# Binding the edge of a KTSC domain

The target was a bacterial KTSC domain-containing protein, and the binder was a 92-residue miniprotein.

Target sequence: MNNYGVEMIPVRSSNVQEIGYDEENQELYVRFIKNNSLYRYNGVPIAEFYGLQNASSVGGYLNENIKKGPYAYQQLE

Starting binder: PLAHIRIEVNGEVKDITISTSRDVVEIFTLNGYKVILTFFKKHGVIKIEFENSRGDELALAFDTRKNSVVSVDWDGKRITIWVVISDSDDDN

Computed backbone of the complex, before any changes:
């Protein structure tokens, strides 16, 4: 559970420590390894969260589909 | 149709006009930030990304089906963005 009430799931990645999704608000949460930073991405369909969980490269999927996508984001921590 | 975007960071202003008939990318500096403005034609969304000198990032997104104004405090500065669509009214 992060400080925003969202369950975080550990992932196997050199860049990403854990991911979480708030289905009610369509918010994706990503904890990065490098700085232990937490980012929130807004307006993210749940299909992207499933895509991220099933990706062969979590960091690759995040970069190509979410960071480069039409979603607002901000660093929370 | 055109989107008129004004970005203000701590009093420094950038005005940009883009066509909404194609994907657009604009990159510039404003108040020490690297700013990337992207229009996603497929989604009808303008995304505006800010990066400070430490590499911290913020992105705001705007639905171009309506006019928008958003103000946020980030990195110790006030950022205000106006997005005004100058479409004709024949679509309602």
């Amino acid at each position: 559970m992060n400080n925003y009430g969202v369950e975080m799931i550990p992932v196997r990645s050199s860049n990403v420590q854990e991911i979480g999704y708030d289905e009610e608000n369509q918010e994706l949460y990503v904890r990065f390894i490098k700085n232990n930073s937490l980012y929130r991405y807004n307006g993210v369909p749940i299909a992207e969260f499933y895509g991220l969980q099933n990706a062969s490269s979590v960091g690759g999927y995040l970069n190509e589909n979410i960071k480069k996508g039409p979603y607002a984001y901000q660093q929370l921590e | 149709p055109l989107a008129h975007i004004r970005i203000e960071v701590n009093g420094e202003v950038k005005d940009i006009t883009i066509s909404t008939s194609r994907d657009v990318v604009e990159i510039f500096t404003l108040n020490g930030y690297k700013v990337i403005l992207t229009f996603f034609k497929k989604h009808g969304v303008i995304k505006i990304e800010f990066e400070n000198s430490r590499g911290d990032e913020l992105a705001l997104a705007f639905d171009t089906r309506k006019n928008s104004v958003v103000s946020v405090d980030w990195d110790g500065k006030r950022i205000t963005i106006w997005v005004v669509i100058s479409d004709s009214d024949d679509d309602n």

The site ran from a target helix (E64, K67, K68) through a loop (G69, P70, Y71, A72) into a strand (Y73, Q74, Q75), with Y39 on another strand. The starting binder met it mainly with strands 4 to 6, pairing the backbone of its A59 with target Y73. All structures and outcomes below were computed, with each design judged at its predicted interface, and none was measured.

## 1. E49D

With E49D introduced, predicted affinity held about steady. The shorter acid on binder strand 5 kept the hydrogen bond to target Y73 but stopped packing against it, while binder K47 gained contact with target P70. The starting design was retained.

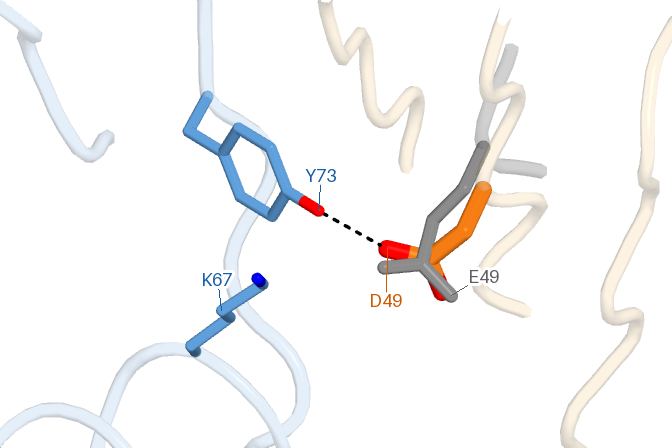
E49D beside target K67 and Y73, with the old side chain gray, the new one orange and target residues blue. The close-ups each come from a single predicted structure, whose polar contacts are dashed; the discussion ignores those that don't recur across predictions.

## 2. P1M

As for P1M, the binder was predicted to bind about as well as before. Neither residue at the amino terminus made lasting contact with the target, and the mutation was left behind.

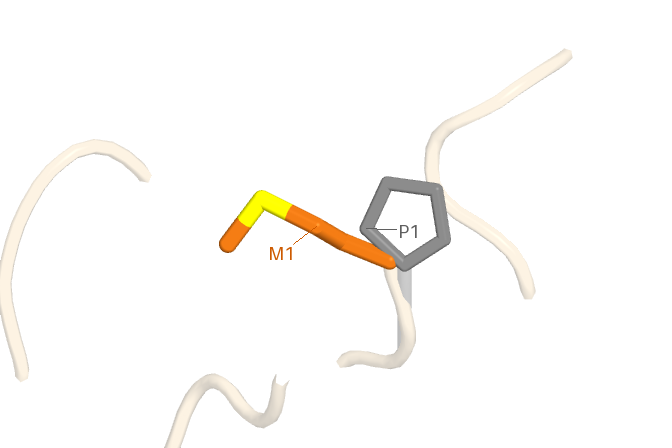
P1M, with no target residue close enough to draw.

## 3. L58M

Against the target, L58M made for a better predicted binder. On strand 6, leucine had packed against target Q74, whereas methionine only grazed target Y73, and binder A59 lost its packing on target A72. These contacts did not explain the gain, but the candidate became the best design so far.

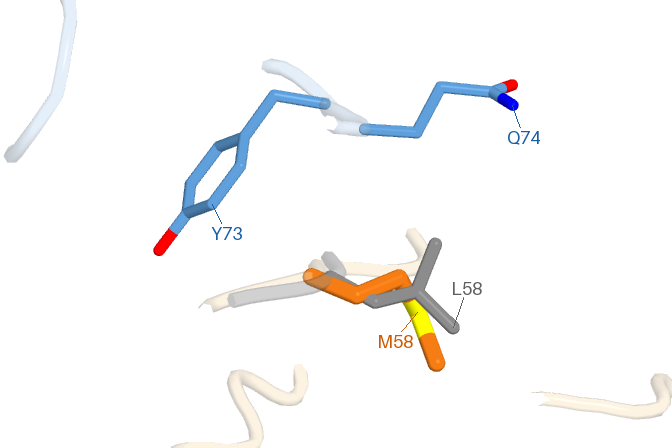
L58M near target Y73 and Q74.

## 4. E49D/A59G

With E49D/A59G introduced, computed affinity rose, and both mutations were carried forward. Binder D49 still hydrogen-bonded to and packed against target Y73, while G59 kept the backbone pairing with that tyrosine but gave up alanine's packing.

The binder also shifted. Its F40 left target G69 and P70, and its H43 left P70 to pack on target K68 and hydrogen-bond to the backbone of E64. Binder K42 formed a salt bridge with that same glutamate. Removing a methyl group may have let the strands settle differently, but A59G was never tried alone.

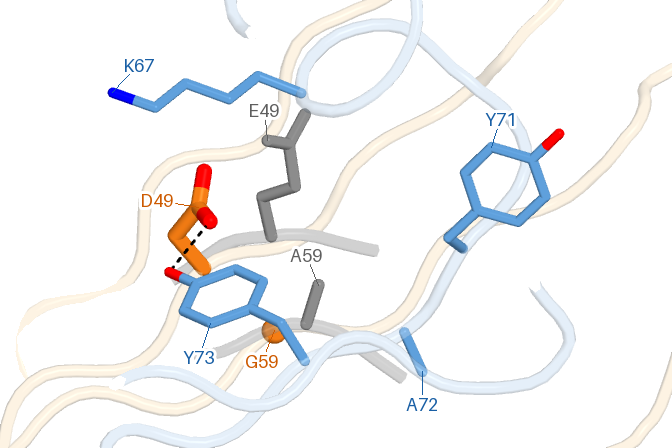
E49D/A59G with target K67, Y71, A72 and Y73.

## 5. F40R

As for F40R, modelled binding ended up far worse. The phenyl ring on strand 4 had rested against target K68, but arginine found no stable partner, perhaps being repelled by the lysine. Binder K42 and H43 lost their hold on the target helix, and new bonds from binder K47 to the target loop did not compensate.

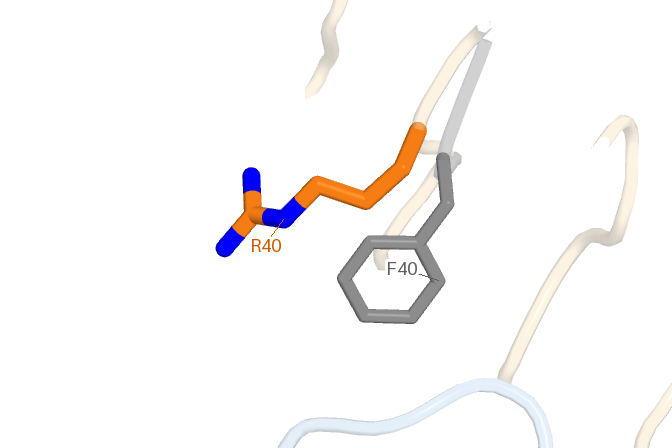
F40R, with the old binder laid onto the new pose and no target residue close enough to draw.

## 6. G59I/W74N

Against the target, G59I/W74N made for a far worse predicted binder, which could not be placed reliably. Previously, binder G59 had paired with target Y73, and binder W74, on strand 7, had packed on target Q74. Isoleucine may have crowded the paired strands, though the two mutations could not be separated.

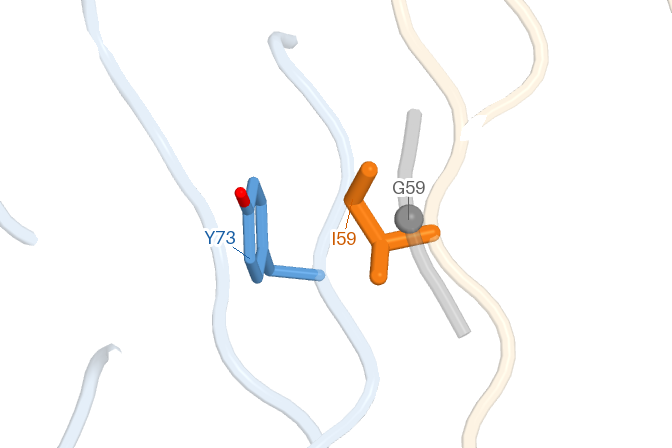
G59I beside target Y73.

## 7. F40E

With F40E introduced, expected affinity fell sharply. Glutamate made no lasting contact, although its charge complemented target K68. The binder moved, bringing its V45 and A61 against K68 but losing the helix contacts of its K42 and H43. Since both charges had fared badly at position 40, the nonpolar ring probably mattered.

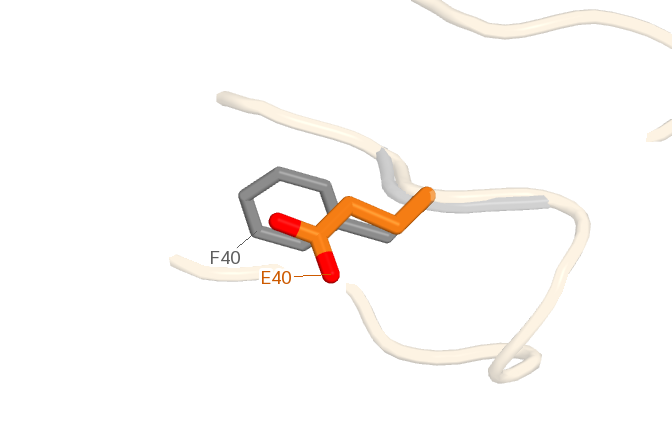
F40E, with the old binder laid onto the new pose and no target residue within drawing range.

## 8. A61V

As for A61V, the binder was predicted to bind worse. Alanine on strand 6 had fitted against target P70 and Y71, whereas valine lay against Y71 and A72. Binder F40 and H43 moved back to P70, and the helix contacts of binder K42 and H43 disappeared. The branched side chain seemed too large for the previous arrangement.

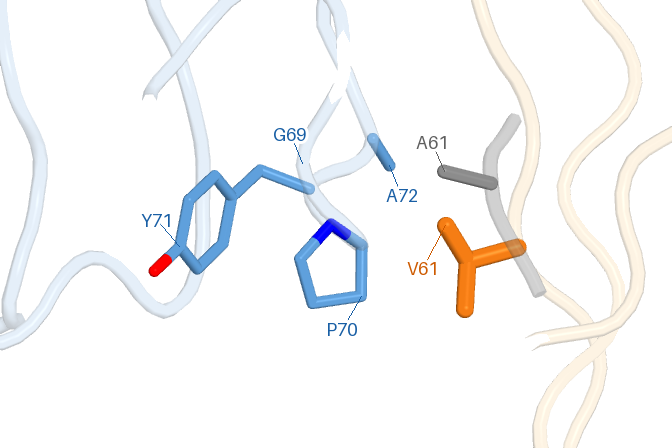
A61V against target G69, P70, Y71 and A72.

## 9. G59M

Against the target, G59M made for a far poorer binder in the prediction, with no dependable binding arrangement. This single mutation suggested that even a flexible side chain was too bulky where the binder's backbone paired with target Y73.

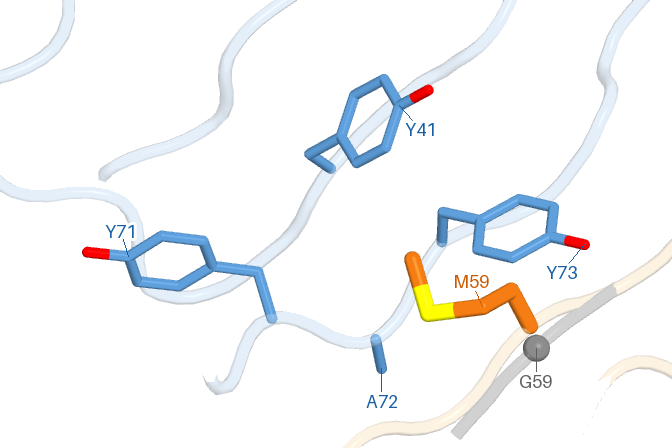
G59M laid onto the earlier design's pose, near target Y41, Y71, A72 and Y73.

## 10. K42E/A61E

With K42E/A61E introduced, predicted affinity dropped steeply, and no convincing complex emerged. K42E put an acid in the binder loop where lysine had bridged to target E64. A61E put a longer, charged group where alanine had met target P70 and Y71. Repulsion, crowding or both could have been responsible.

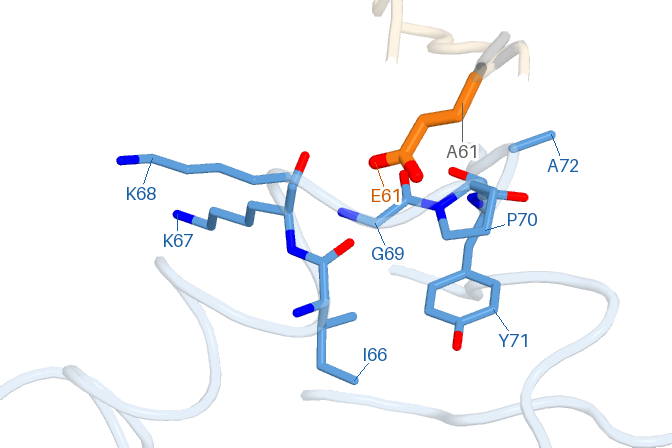
A61E laid onto the earlier design's pose, near target K67, P70, Y71 and A72.

## 11. A61K

As for A61K, computed binding ended up far worse, and the binder's placement was uncertain. Like the valine result, this suggested that the space beside target P70 and Y71 suited a very small side chain.

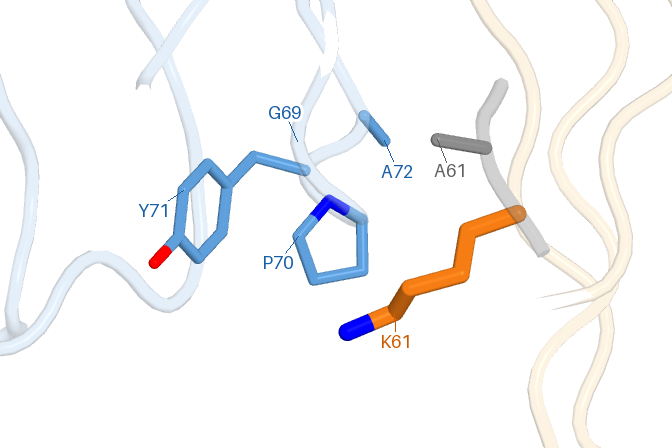
A61K with target G69, P70, Y71 and A72.

## 12. K47N/D49E

Against the target, K47N/D49E made for a much worse modelled binder, without a trustworthy pose. On strand 5, binder K47 had hydrogen-bonded to the backbone of target K67, and binder D49 had engaged target Y73. Asparagine may have lacked lysine's reach. Glutamate had been tolerated at position 49 earlier, but its effect alongside G59 was not isolated.

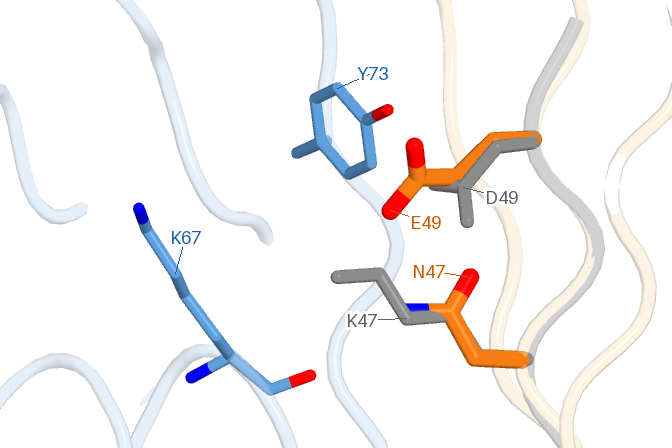
K47N/D49E laid onto the earlier design's pose, beside target K67 and Y73.

## 13. K47R

With K47R introduced, predicted affinity fell a long way. Arginine kept the bond to the backbone of target K67, added bonds to the backbones of G69 and Y71, and packed on Y73. Yet binder K42 and H43 lost their contacts with the target helix. The broader side chain may have gained local bonds at the expense of the overall fit.

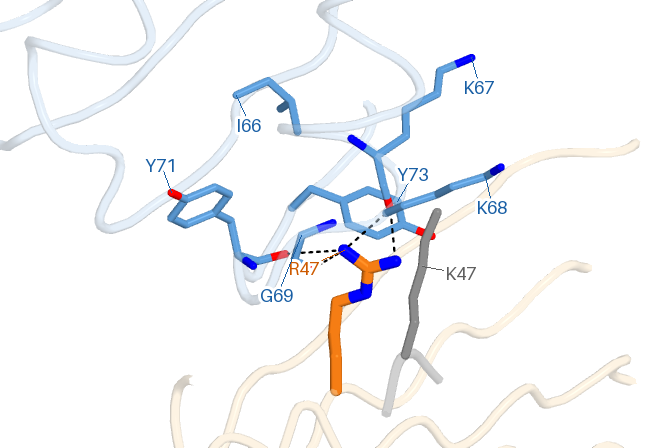
K47R among target K67, G69, Y71 and Y73.

## 14. G59E

As for G59E, the binder was expected to bind far worse, and no reliable pose was found. Glutamate joined isoleucine and methionine in faring poorly opposite target Y73, pointing to size as the likely shared problem.

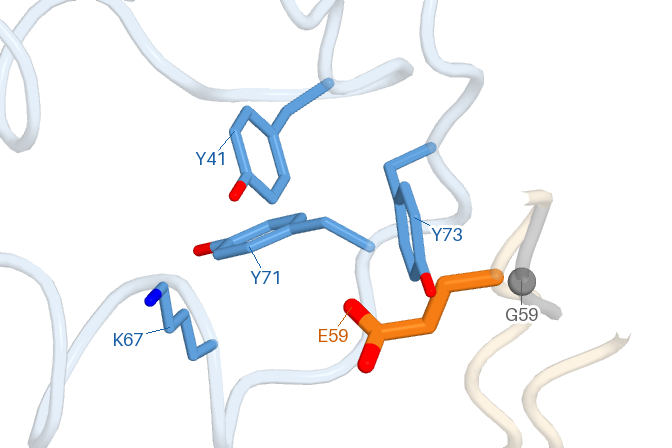
G59E laid onto the earlier design's pose, near target Y41, K67, Y71 and Y73.

## 15. H43M

Against the target, H43M made for a worse predicted binder. The loop histidine had hydrogen-bonded to both the backbone and side chain of target E64 and packed on K68. Methionine, which could not replace those bonds, only brushed target P70. The binder shifted, losing its K42 salt bridge and the bond from its E57 to target Y39.

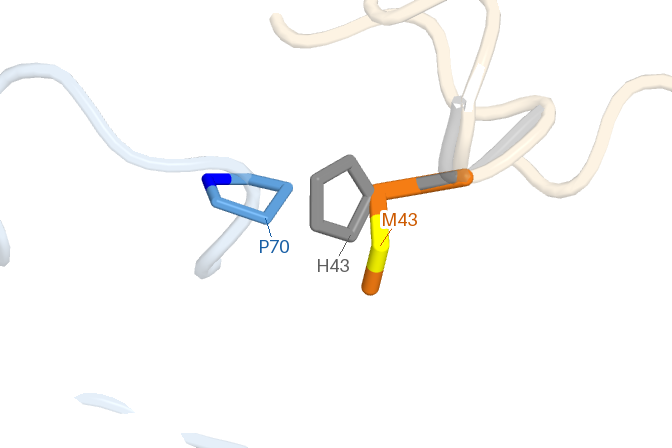
H43M near target P70, with the old binder laid onto the new pose.

## 16. H43E

With H43E introduced, modelled affinity fell markedly. Glutamate scarcely reached target K68, the binder moved, and its K42 salt bridge again broke. Neither replacement could donate a side-chain hydrogen bond as histidine had, and this one probably also repelled target E64.

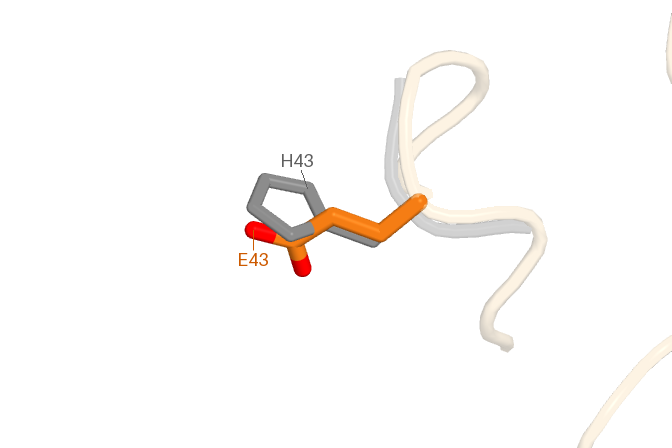
H43E, with the old binder laid onto the new pose and no target residue near enough to show.

## 17. K47Q/A61T

As for K47Q/A61T, predicted binding ended up far worse, with no credible placement. Glutamine removed the charged group that had reached the backbone of target K67, while threonine added branching beside target P70 and Y71. Either could have caused the decline.

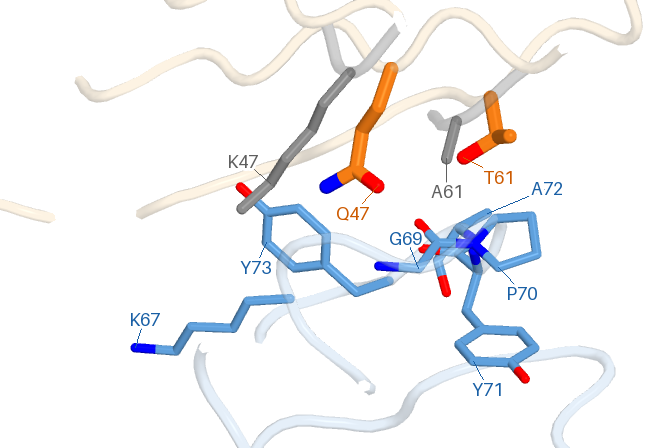
K47Q/A61T with target K67, P70, Y71 and Y73.

## 18. D56I

Against the target, D56I made for a far better predicted binder and became the best design so far. Aspartate on strand 6 had hardly met target Q75, whereas isoleucine packed against it. Isoleucine favors strands and can cover the nonpolar part of a glutamine side chain, and either property might have helped. The gain came even though binder W74 lost contact with target Q74.

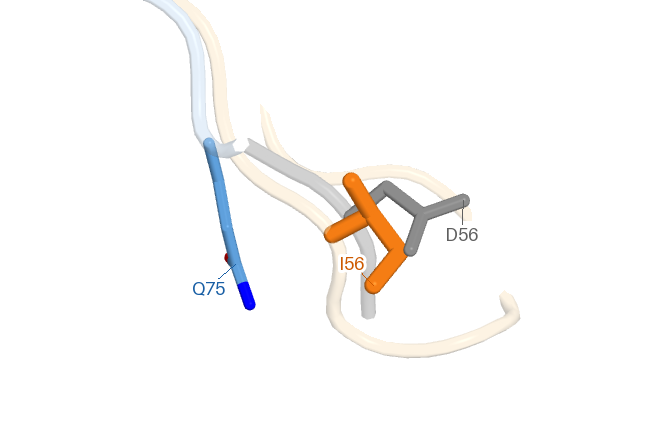
D56I beside target Q75.

## 19. E57H

With E57H introduced, computed affinity stayed about level. On strand 6, histidine exchanged glutamate's hydrogen bond to target Y39 for packing on Y39 and Y73 and a side-chain bond to Q75. The binder's backbone bonds to Q75 persisted, which may explain the tolerance. The mutation was not adopted.

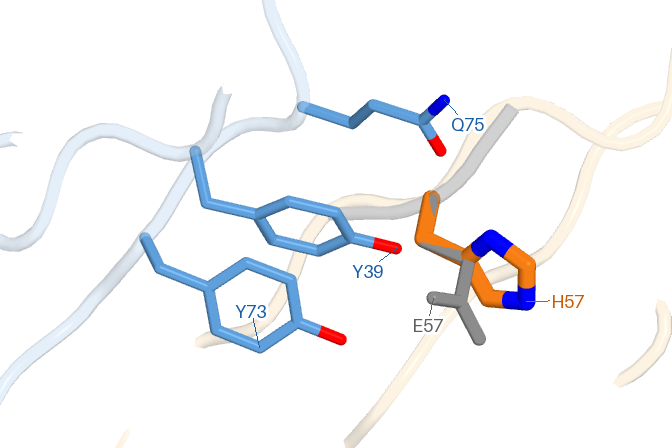
E57H with target Y39, Y73 and Q75.

## What the target wanted from a binder

The best design overall was candidate 18, carrying E49D/D56I/L58M/A59G. It had a confidently modelled interface and was predicted to bind far better than the start.

Final binder: PLAHIRIEVNGEVKDITISTSRDVVEIFTLNGYKVILTFFKKHGVIKIDFENSRGIEMGLAFDTRKNSVVSVDWDGKRITIWVVISDSDDDN

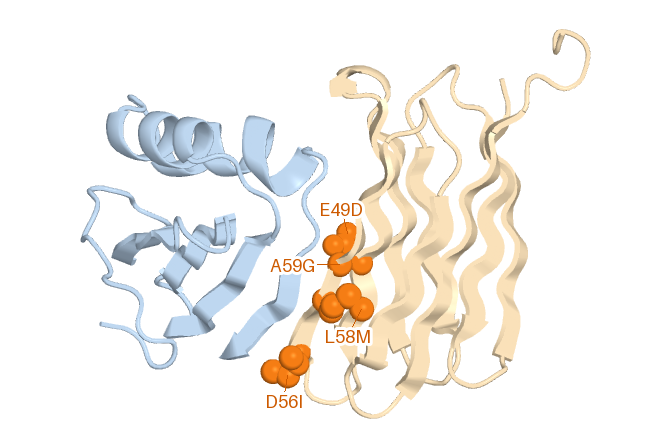
The final complex, with the target pale blue, the binder pale orange and side chains that differ from the start as orange spheres.

The predictions favored a binder strand paired with the target's, through the backbones of binder residues 57 and 59 opposite target Q75 and Y73. Along it they preferred isoleucine at 56 against target Q75, methionine at 58, finally packed on target Q74, glycine at 59, and alanine at 61 against target P70 and Y71. Position 57 accepted glutamate or histidine.

Elsewhere on the binder, they favored an acid at 49 for target Y73 and lysine at 47 for the backbone of target K67, while V45 covered target G69 and P70. The target helix was best served by phenylalanine at 40 against its K68, with lysine at 42 and histidine at 43 engaging its E64.

The predictions argued against bulk at binder positions 59 and 61, charge at 40, and replacing K47 or H43. New contacts did not make up the difference in candidates that let go of the target helix.